Nanobody variants against a microsporidian DOC domain-containing protein

The target is a DOC domain-containing protein from Microsporidia: MNIRLSSSKRDHGVKELLSSDLSEYWATDDSLPHGIQFTFCKLTYVEEVRIFLSHSQDDSYTPREIEVLCGLTESTIDSIILTSLLEPEGYIVFNVNKKCFFLQIIILSNHQEGKDSHIRNIKIMESKTKEMYLKVEQ

The starting nanobody, numbered sequentially along its chain, is: EVQLVESGGGLVQPGGSLTLSCAASGFTVSDYYMAWYRQAPGKKRELVAGIYKSGYAYYMDSVKGRFTISRDNAKNSVYLQMNSLRAEDTAVYYCAAQHNILGPVDYWGQGTLVTVSS

Folding the sequences together gives this model.
Amino acid sequence: MNIRLSSSKRDHGVKELLSSDLSEYWATDDSLPHGIQFTFCKLTYVEEVRIFLSHSQDDSYTPREIEVLCGLTESTIDSIILTSLLEPEGYIVFNVNKKCFFLQIIILSNHQEGKDSHIRNIKIMESKTKEMYLKVEQ
Amino acid sequence: EVQLVESGGGLVQPGGSLTLSCAASGFTVSDYYMAWYRQAPGKKRELVAGIYKSGYAYYMDSVKGRFTISRDNAKNSVYLQMNSLRAEDTAVYYCAAQHNILGPVDYWGQGTLVTVSS
């Protein structure tokens, strides 16, 4: 499995995004839109994506509109859900319920017209009780 | 052969309006993330507005509320309605298509010049 970020600040990349220490976070370092792409080695069922957001800590770096997409090829990735969030605090659950080779999480906007975004954790759930093991590949 | 052909540029006074069109051939616009970029003299090309496969539109801050991107799948075309134009909107405007929003632009148009001057 491969994990690609659109951009990241030093020491705020994939490792911090996957960390269960919620004081750590992925921080982008470019203009919107921002994104995460998971590329699976085999056709993979994804039930949910869970994303930890904290408006109280991240203010204008807090994502407002998030799109989750999945597909069999990079050219056939389809939108699953587009959500607009109001001052989120905690894990936001995105129901996917699809088999994918590619899974994308796209940040389309931030609160307060912020440019860069923070995400403090992401989990991929194979079922409501089974979390996929995510590992940094370098 | 893939082509993106922009049209609708011209000279307009501040506060005026223009509609840019981008006609696509060789691919279906609804299968791509379509966007408008602009490049002012001596500046980097910058994203202005985009439209996702779902139809969701996004805009750079300086054009929000003034510009509207739209897509007509029957005509395989994308449009940029520009209202309340300002001198700083003067640029060559480019239509762009990409299959992966996290990847590079796959196709560029040749551009259409918009000049906002009294």

Nothing here is measured; all structures and effects on binding are computed predictions.

Problem: The first candidate changes binder tyrosine 33 to arginine and tyrosine 58 to asparagine. Tyr33 grazes target Leu69 and Gln104, while Tyr58 rests against target Pro33. Does affinity go up or down?

Solution: Down, the prediction says. No reliable binding position emerges, leaving the cause unclear. The starting nanobody remains the working design.

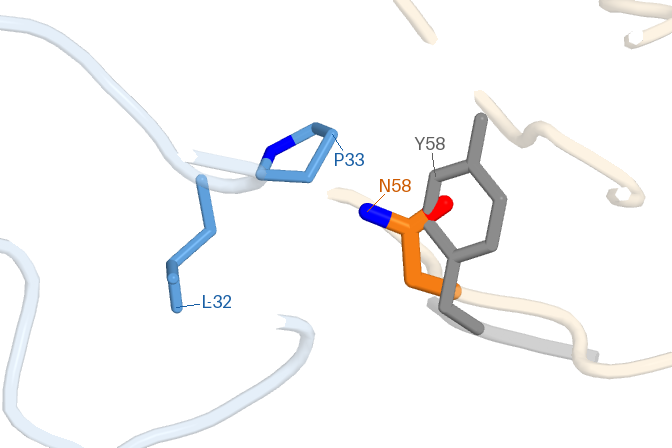
Tyrosine 58 to asparagine near target Leu32 and Pro33, with the old side chain gray, the new orange and target residues blue. The close-ups each come from a single predicted structure, whose polar contacts are dashed; some don't hold up in repeat predictions, and the text doesn't count them.

Problem: Binder Tyr58 touches target Pro33, and binder Ile101 touches target Pro33 and Ile106. Would tyrosine 58 to leucine with isoleucine 101 to phenylalanine help or hurt?

Solution: Help, as modelled, and this candidate becomes the working design. The binder shifts: its Leu58 meets target Leu108, and its Phe101 keeps isoleucine's partners. Both plausibly suit this nonpolar patch.

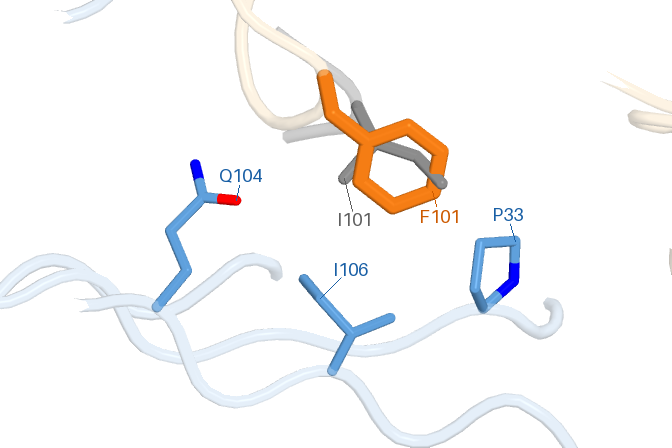
Isoleucine 101 to phenylalanine, with target Pro33, Gln104 and Ile106.

Problem: Binder Ser54 hydrogen-bonds to target Asp78, and binder Asn100 to target Gln37, Glu74 and Gln104. Are serine 54 to histidine and asparagine 100 to glutamine worth keeping?

Solution: No, predicted binding declines sharply. The binder cannot be placed confidently; larger side chains may spoil the hydrogen-bond geometry.

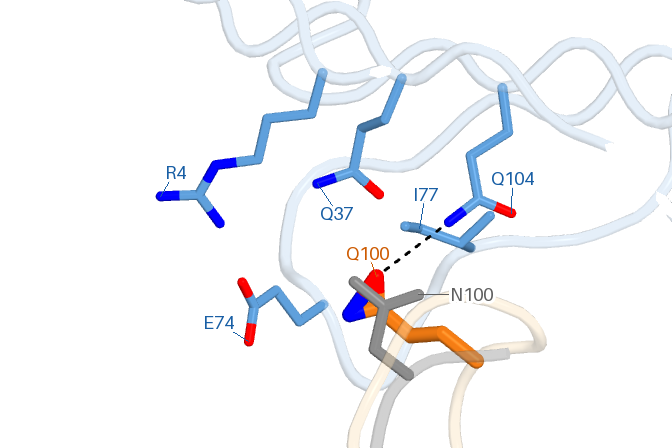
Asparagine 100 to glutamine, with target Gln37, Glu74 and Gln104.

Problem: Binder Tyr52 lies against target Leu69, and binder Asn100 bonds to target Gln37, Glu74 and Gln104. Predict how tyrosine 52 to arginine with asparagine 100 to tryptophan shifts affinity.

Solution: Steeply downward in the model, with no dependable complex. Bulky tryptophan probably fits poorly among asparagine's polar partners.

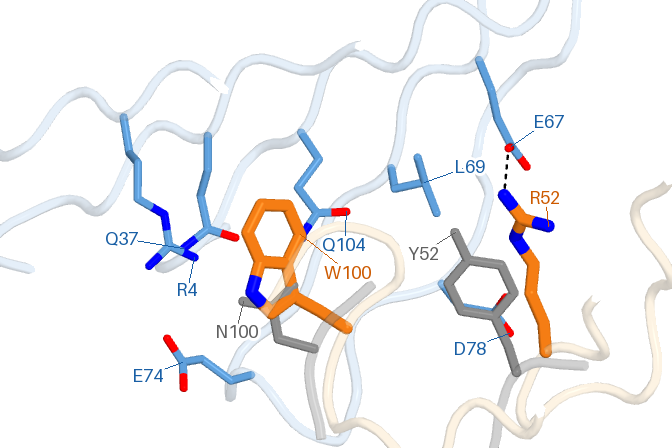
Asparagine 100 to tryptophan and tyrosine 52 to arginine, with target Gln37, Leu69 and Gln104.

Problem: Binder Ala57 has no lasting contact with the target, and binder His99 brushes target Glu74 and Ser75. True or false: alanine 57 to threonine with histidine 99 to lysine changes binding very little.

Solution: False; computed binding deteriorates greatly. The binder's placement becomes uncertain, which such sparse contacts do not explain.

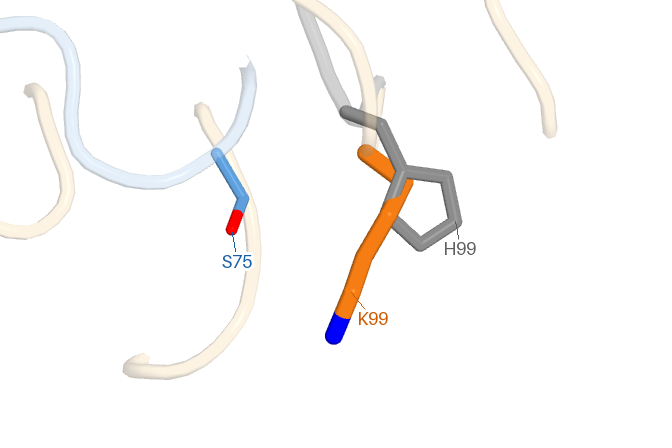
Histidine 99 to lysine, overlaid on the earlier pose beside target Ser75.

Problem: Binder Ser54 bonds to target Asp78, and binder Asn100 to target Gln37, Glu74 and Gln104. Do serine 54 to arginine and asparagine 100 to aspartate push affinity up or down?

Solution: Far down, by prediction, without a trustworthy arrangement. Aspartate lacks asparagine's hydrogen-bond donor and may repel target Glu74, though arginine could also contribute.

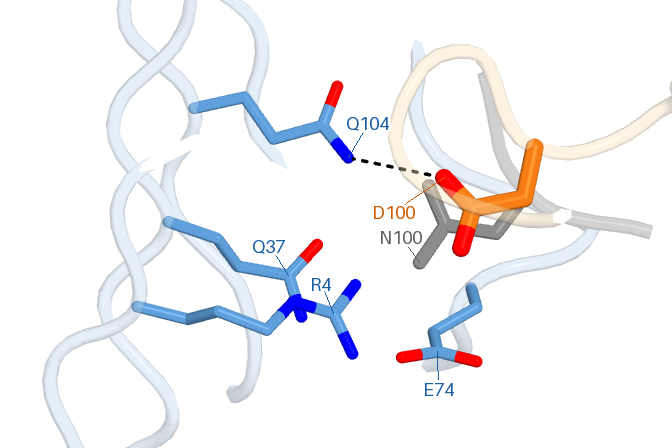
Asparagine 100 to aspartate, with target Gln37, Glu74 and Gln104.

Problem: Binder Ser54 nestles against target Asp78 and bonds to it. Would serine 54 to histidine alone help or hurt?

Solution: Hurt, the model says, with placement again uncertain. The ring may crowd this spot. The drop is larger when glutamine 100 accompanies it, suggesting that glutamine adds its own harm.

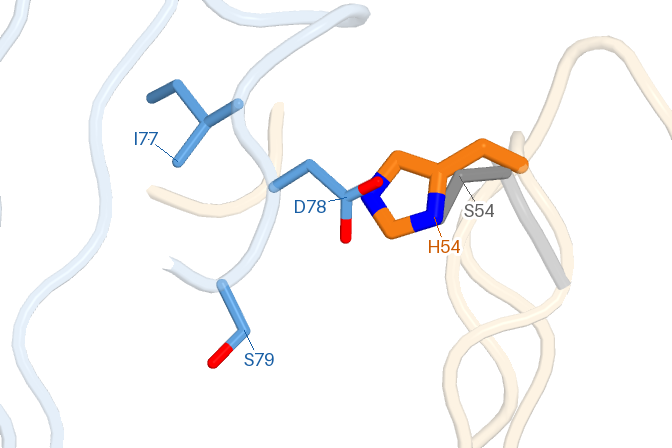
Serine 54 to histidine, overlaid on the earlier pose beside target Ile77, Asp78 and Ser79.

Problem: Binder Leu102 sits against target Gly35, Ile36, Gln37, Gln104 and Ile106, and binder Gly103 skims target Arg4. Are leucine 102 to glutamine and glycine 103 to glutamate worth keeping?

Solution: No, computed binding declines sharply, with no convincing complex. Losing leucine's nonpolar packing or glycine's flexibility could be responsible.

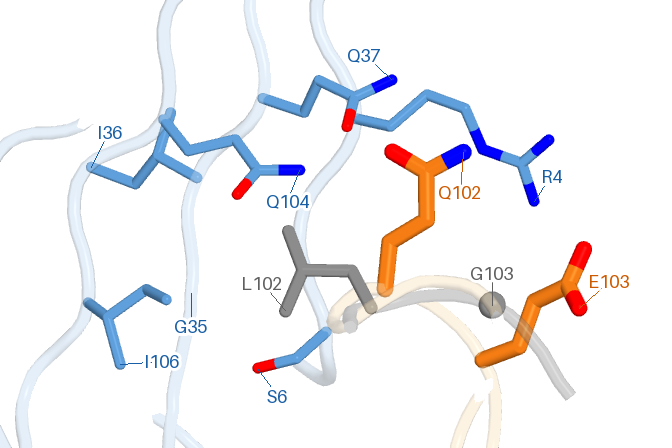
Leucine 102 to glutamine and glycine 103 to glutamate, with target Arg4, Gly35 and Ile106.

Problem: Binder Tyr52 leans on target Leu69. Predict how tyrosine 52 to arginine alone shifts affinity.

Solution: In neither direction; predicted affinity barely changes, so tyrosine stays. Arginine forms a salt bridge with target Glu67 while binder Tyr56 loses its hydrogen bond there, perhaps an even trade. This points to tryptophan 100 as the trouble in the earlier candidate that pairs the two.

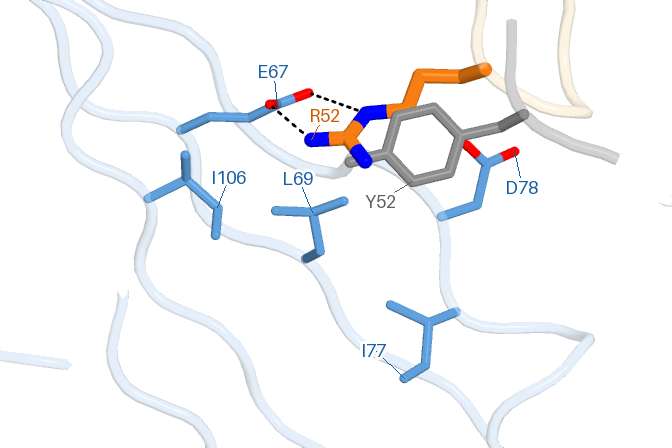
Tyrosine 52 to arginine, with target Glu67 and Leu69.

Problem: Binder Leu58 contacts target Leu108. True or false: reverting leucine 58 to tyrosine changes binding very little.

Solution: False; predicted binding deteriorates. Tyrosine returns to target Pro33, the binder shifts, and its Tyr56 loses target Glu67. Leucine apparently permits better seating.

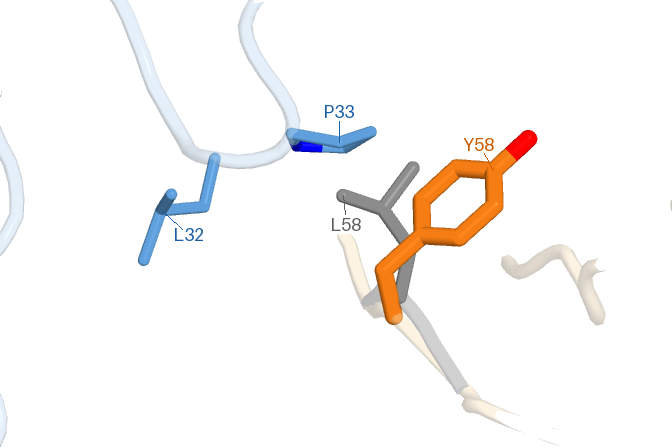
Leucine 58 to tyrosine near target Leu32 and Pro33, with the old binder overlaid on the new pose.

Problem: Binder Tyr52 still touches target Leu69. Does tyrosine 52 to threonine push affinity up or down?

Solution: Up, by prediction, giving a new working design. Threonine only grazes target Glu67 and Leu108, but binder Lys53, Ser54 and Tyr56 gain hydrogen bonds to the target's Ile77 backbone, Glu67 and Glu65, respectively. A smaller side chain probably lets the loop resettle.

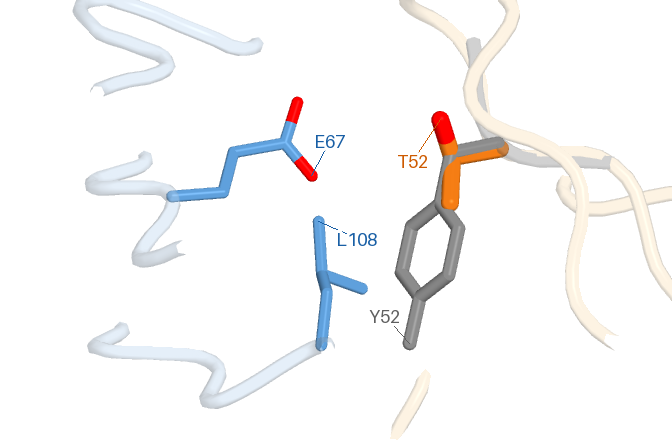
Tyrosine 52 to threonine near target Glu67 and Leu108, with the old binder overlaid on the new pose.

Problem: Binder Tyr56 bonds to target Glu65 and lies against target Leu82 and Leu108. Would tyrosine 56 to arginine help or hurt?

Solution: Hurt badly, in the model. The binder moves, and arginine retains only target Leu82. Positive charge seemingly cannot replace a ring that packs while its hydroxyl bonds.

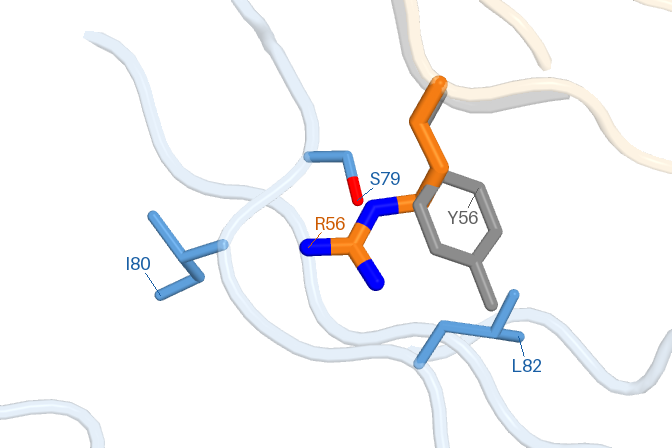
Tyrosine 56 to arginine near target Ser79 and Leu82, with the old binder overlaid on the new pose.

Problem: Binder Tyr56 contacts target Glu65, Leu82 and Leu108, and binder Phe101 covers target Pro33 and Ile106. Are tyrosine 56 to threonine and phenylalanine 101 to leucine worth keeping?

Solution: No, computed binding falls steeply. Threonine keeps only target Leu108, and leucine only target Pro33. Either loss could matter.

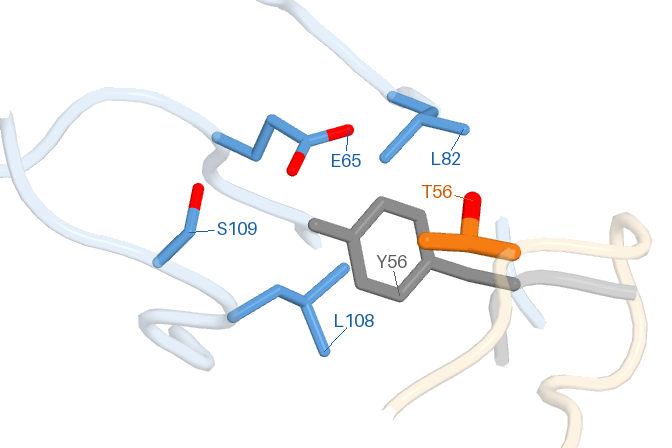
Tyrosine 56 to threonine, with target Glu65, Leu82 and Leu108.

Problem: Binder Lys53 hydrogen-bonds to the backbone of target Ile77. Predict how lysine 53 to alanine shifts affinity.

Solution: Downward; affinity is expected to drop. Alanine makes no stable contact, so the missing bond is the likely cause.

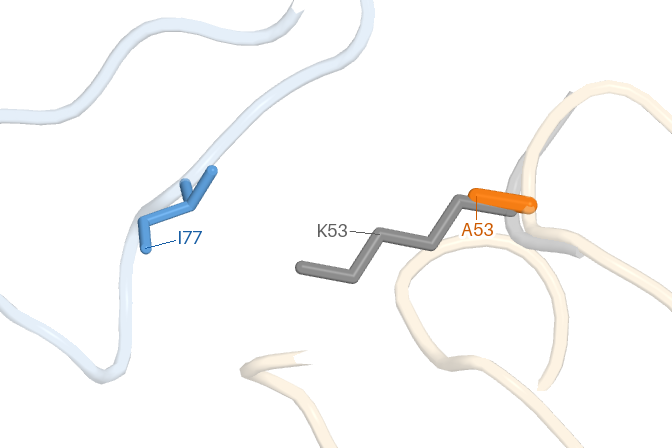
Lysine 53 to alanine, with target Ile77.

Problem: Binder His99 touches target Ser75, and binder Phe101 touches target Pro33 and Ile106. True or false: histidine 99 to serine with phenylalanine 101 to isoleucine changes binding very little.

Solution: False; predicted binding improves, and both edits enter the working design. Both positions keep their partners while binder Leu102 loses some, so the contacts do not explain the gain.

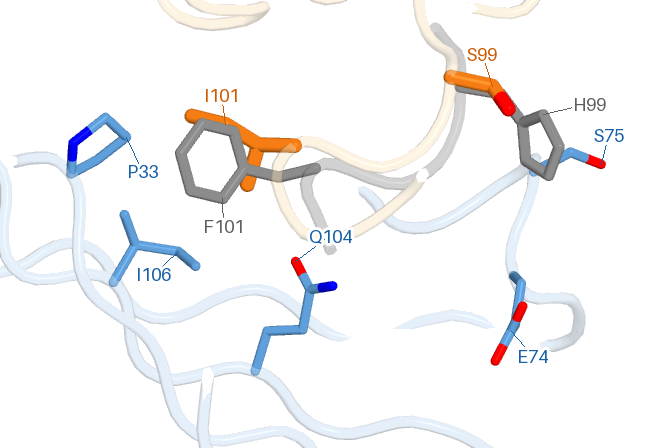
Phenylalanine 101 to isoleucine and histidine 99 to serine, with target Pro33, Ser75 and Ile106.

Problem: Binder Leu58 now spans target Pro33 and Leu108, and binder Ser99 meets target Ser75. Do leucine 58 to methionine and serine 99 to aspartate push affinity up or down?

Solution: Down, as modelled. Those contacts persist, and methionine adds target Leu32. Repulsion between aspartate and target Glu74 is possible, but neither edit is tested alone.

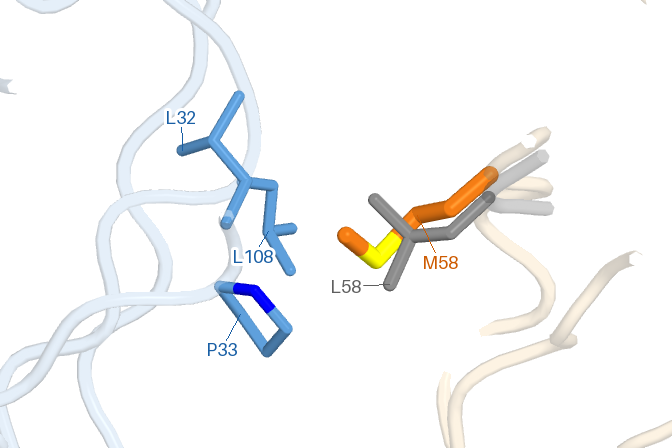
Leucine 58 to methionine, with target Leu32, Pro33 and Leu108.

The best design carries Thr52, Leu58 and Ser99 and is predicted to bind far better than the start, with moderate confidence in its interface: EVQLVESGGGLVQPGGSLTLSCAASGFTVSDYYMAWYRQAPGKKRELVAGITKSGYALYMDSVKGRFTISRDNAKNSVYLQMNSLRAEDTAVYYCAAQSNILGPVDYWGQGTLVTVSS

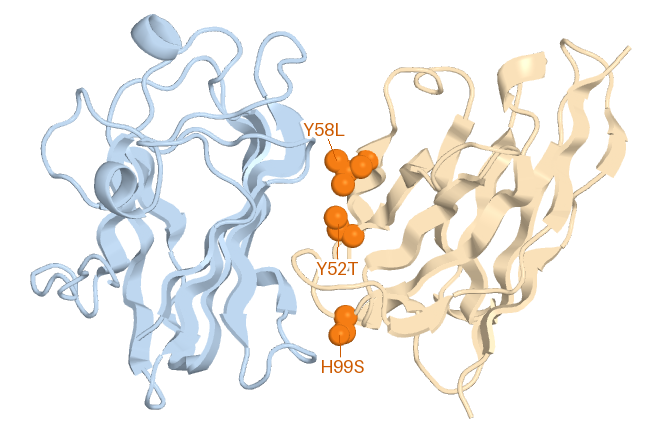
The final complex, with the target pale blue, the binder pale orange and side chains differing from the start as orange spheres.

In the binder's CDR2 loop, the predictions favor small polar residues at 52 and 54, lysine at 53 to reach the target backbone, tyrosine at 56 for target Glu65 and nearby leucines, and leucine at 58 for target Pro33 and Leu108. In CDR3, they favor asparagine at 100 for target Gln37 and Gln104, nonpolar residues at 101 and 102 over target Ile106, and serine 99 paired with isoleucine 101. They disfavor histidine at 54, arginine at 56, tyrosine at 58, shortening 53 to alanine and enlarging 100. Charge at 99 or 100 and polarity at 102 also look unfavorable, though only in paired edits.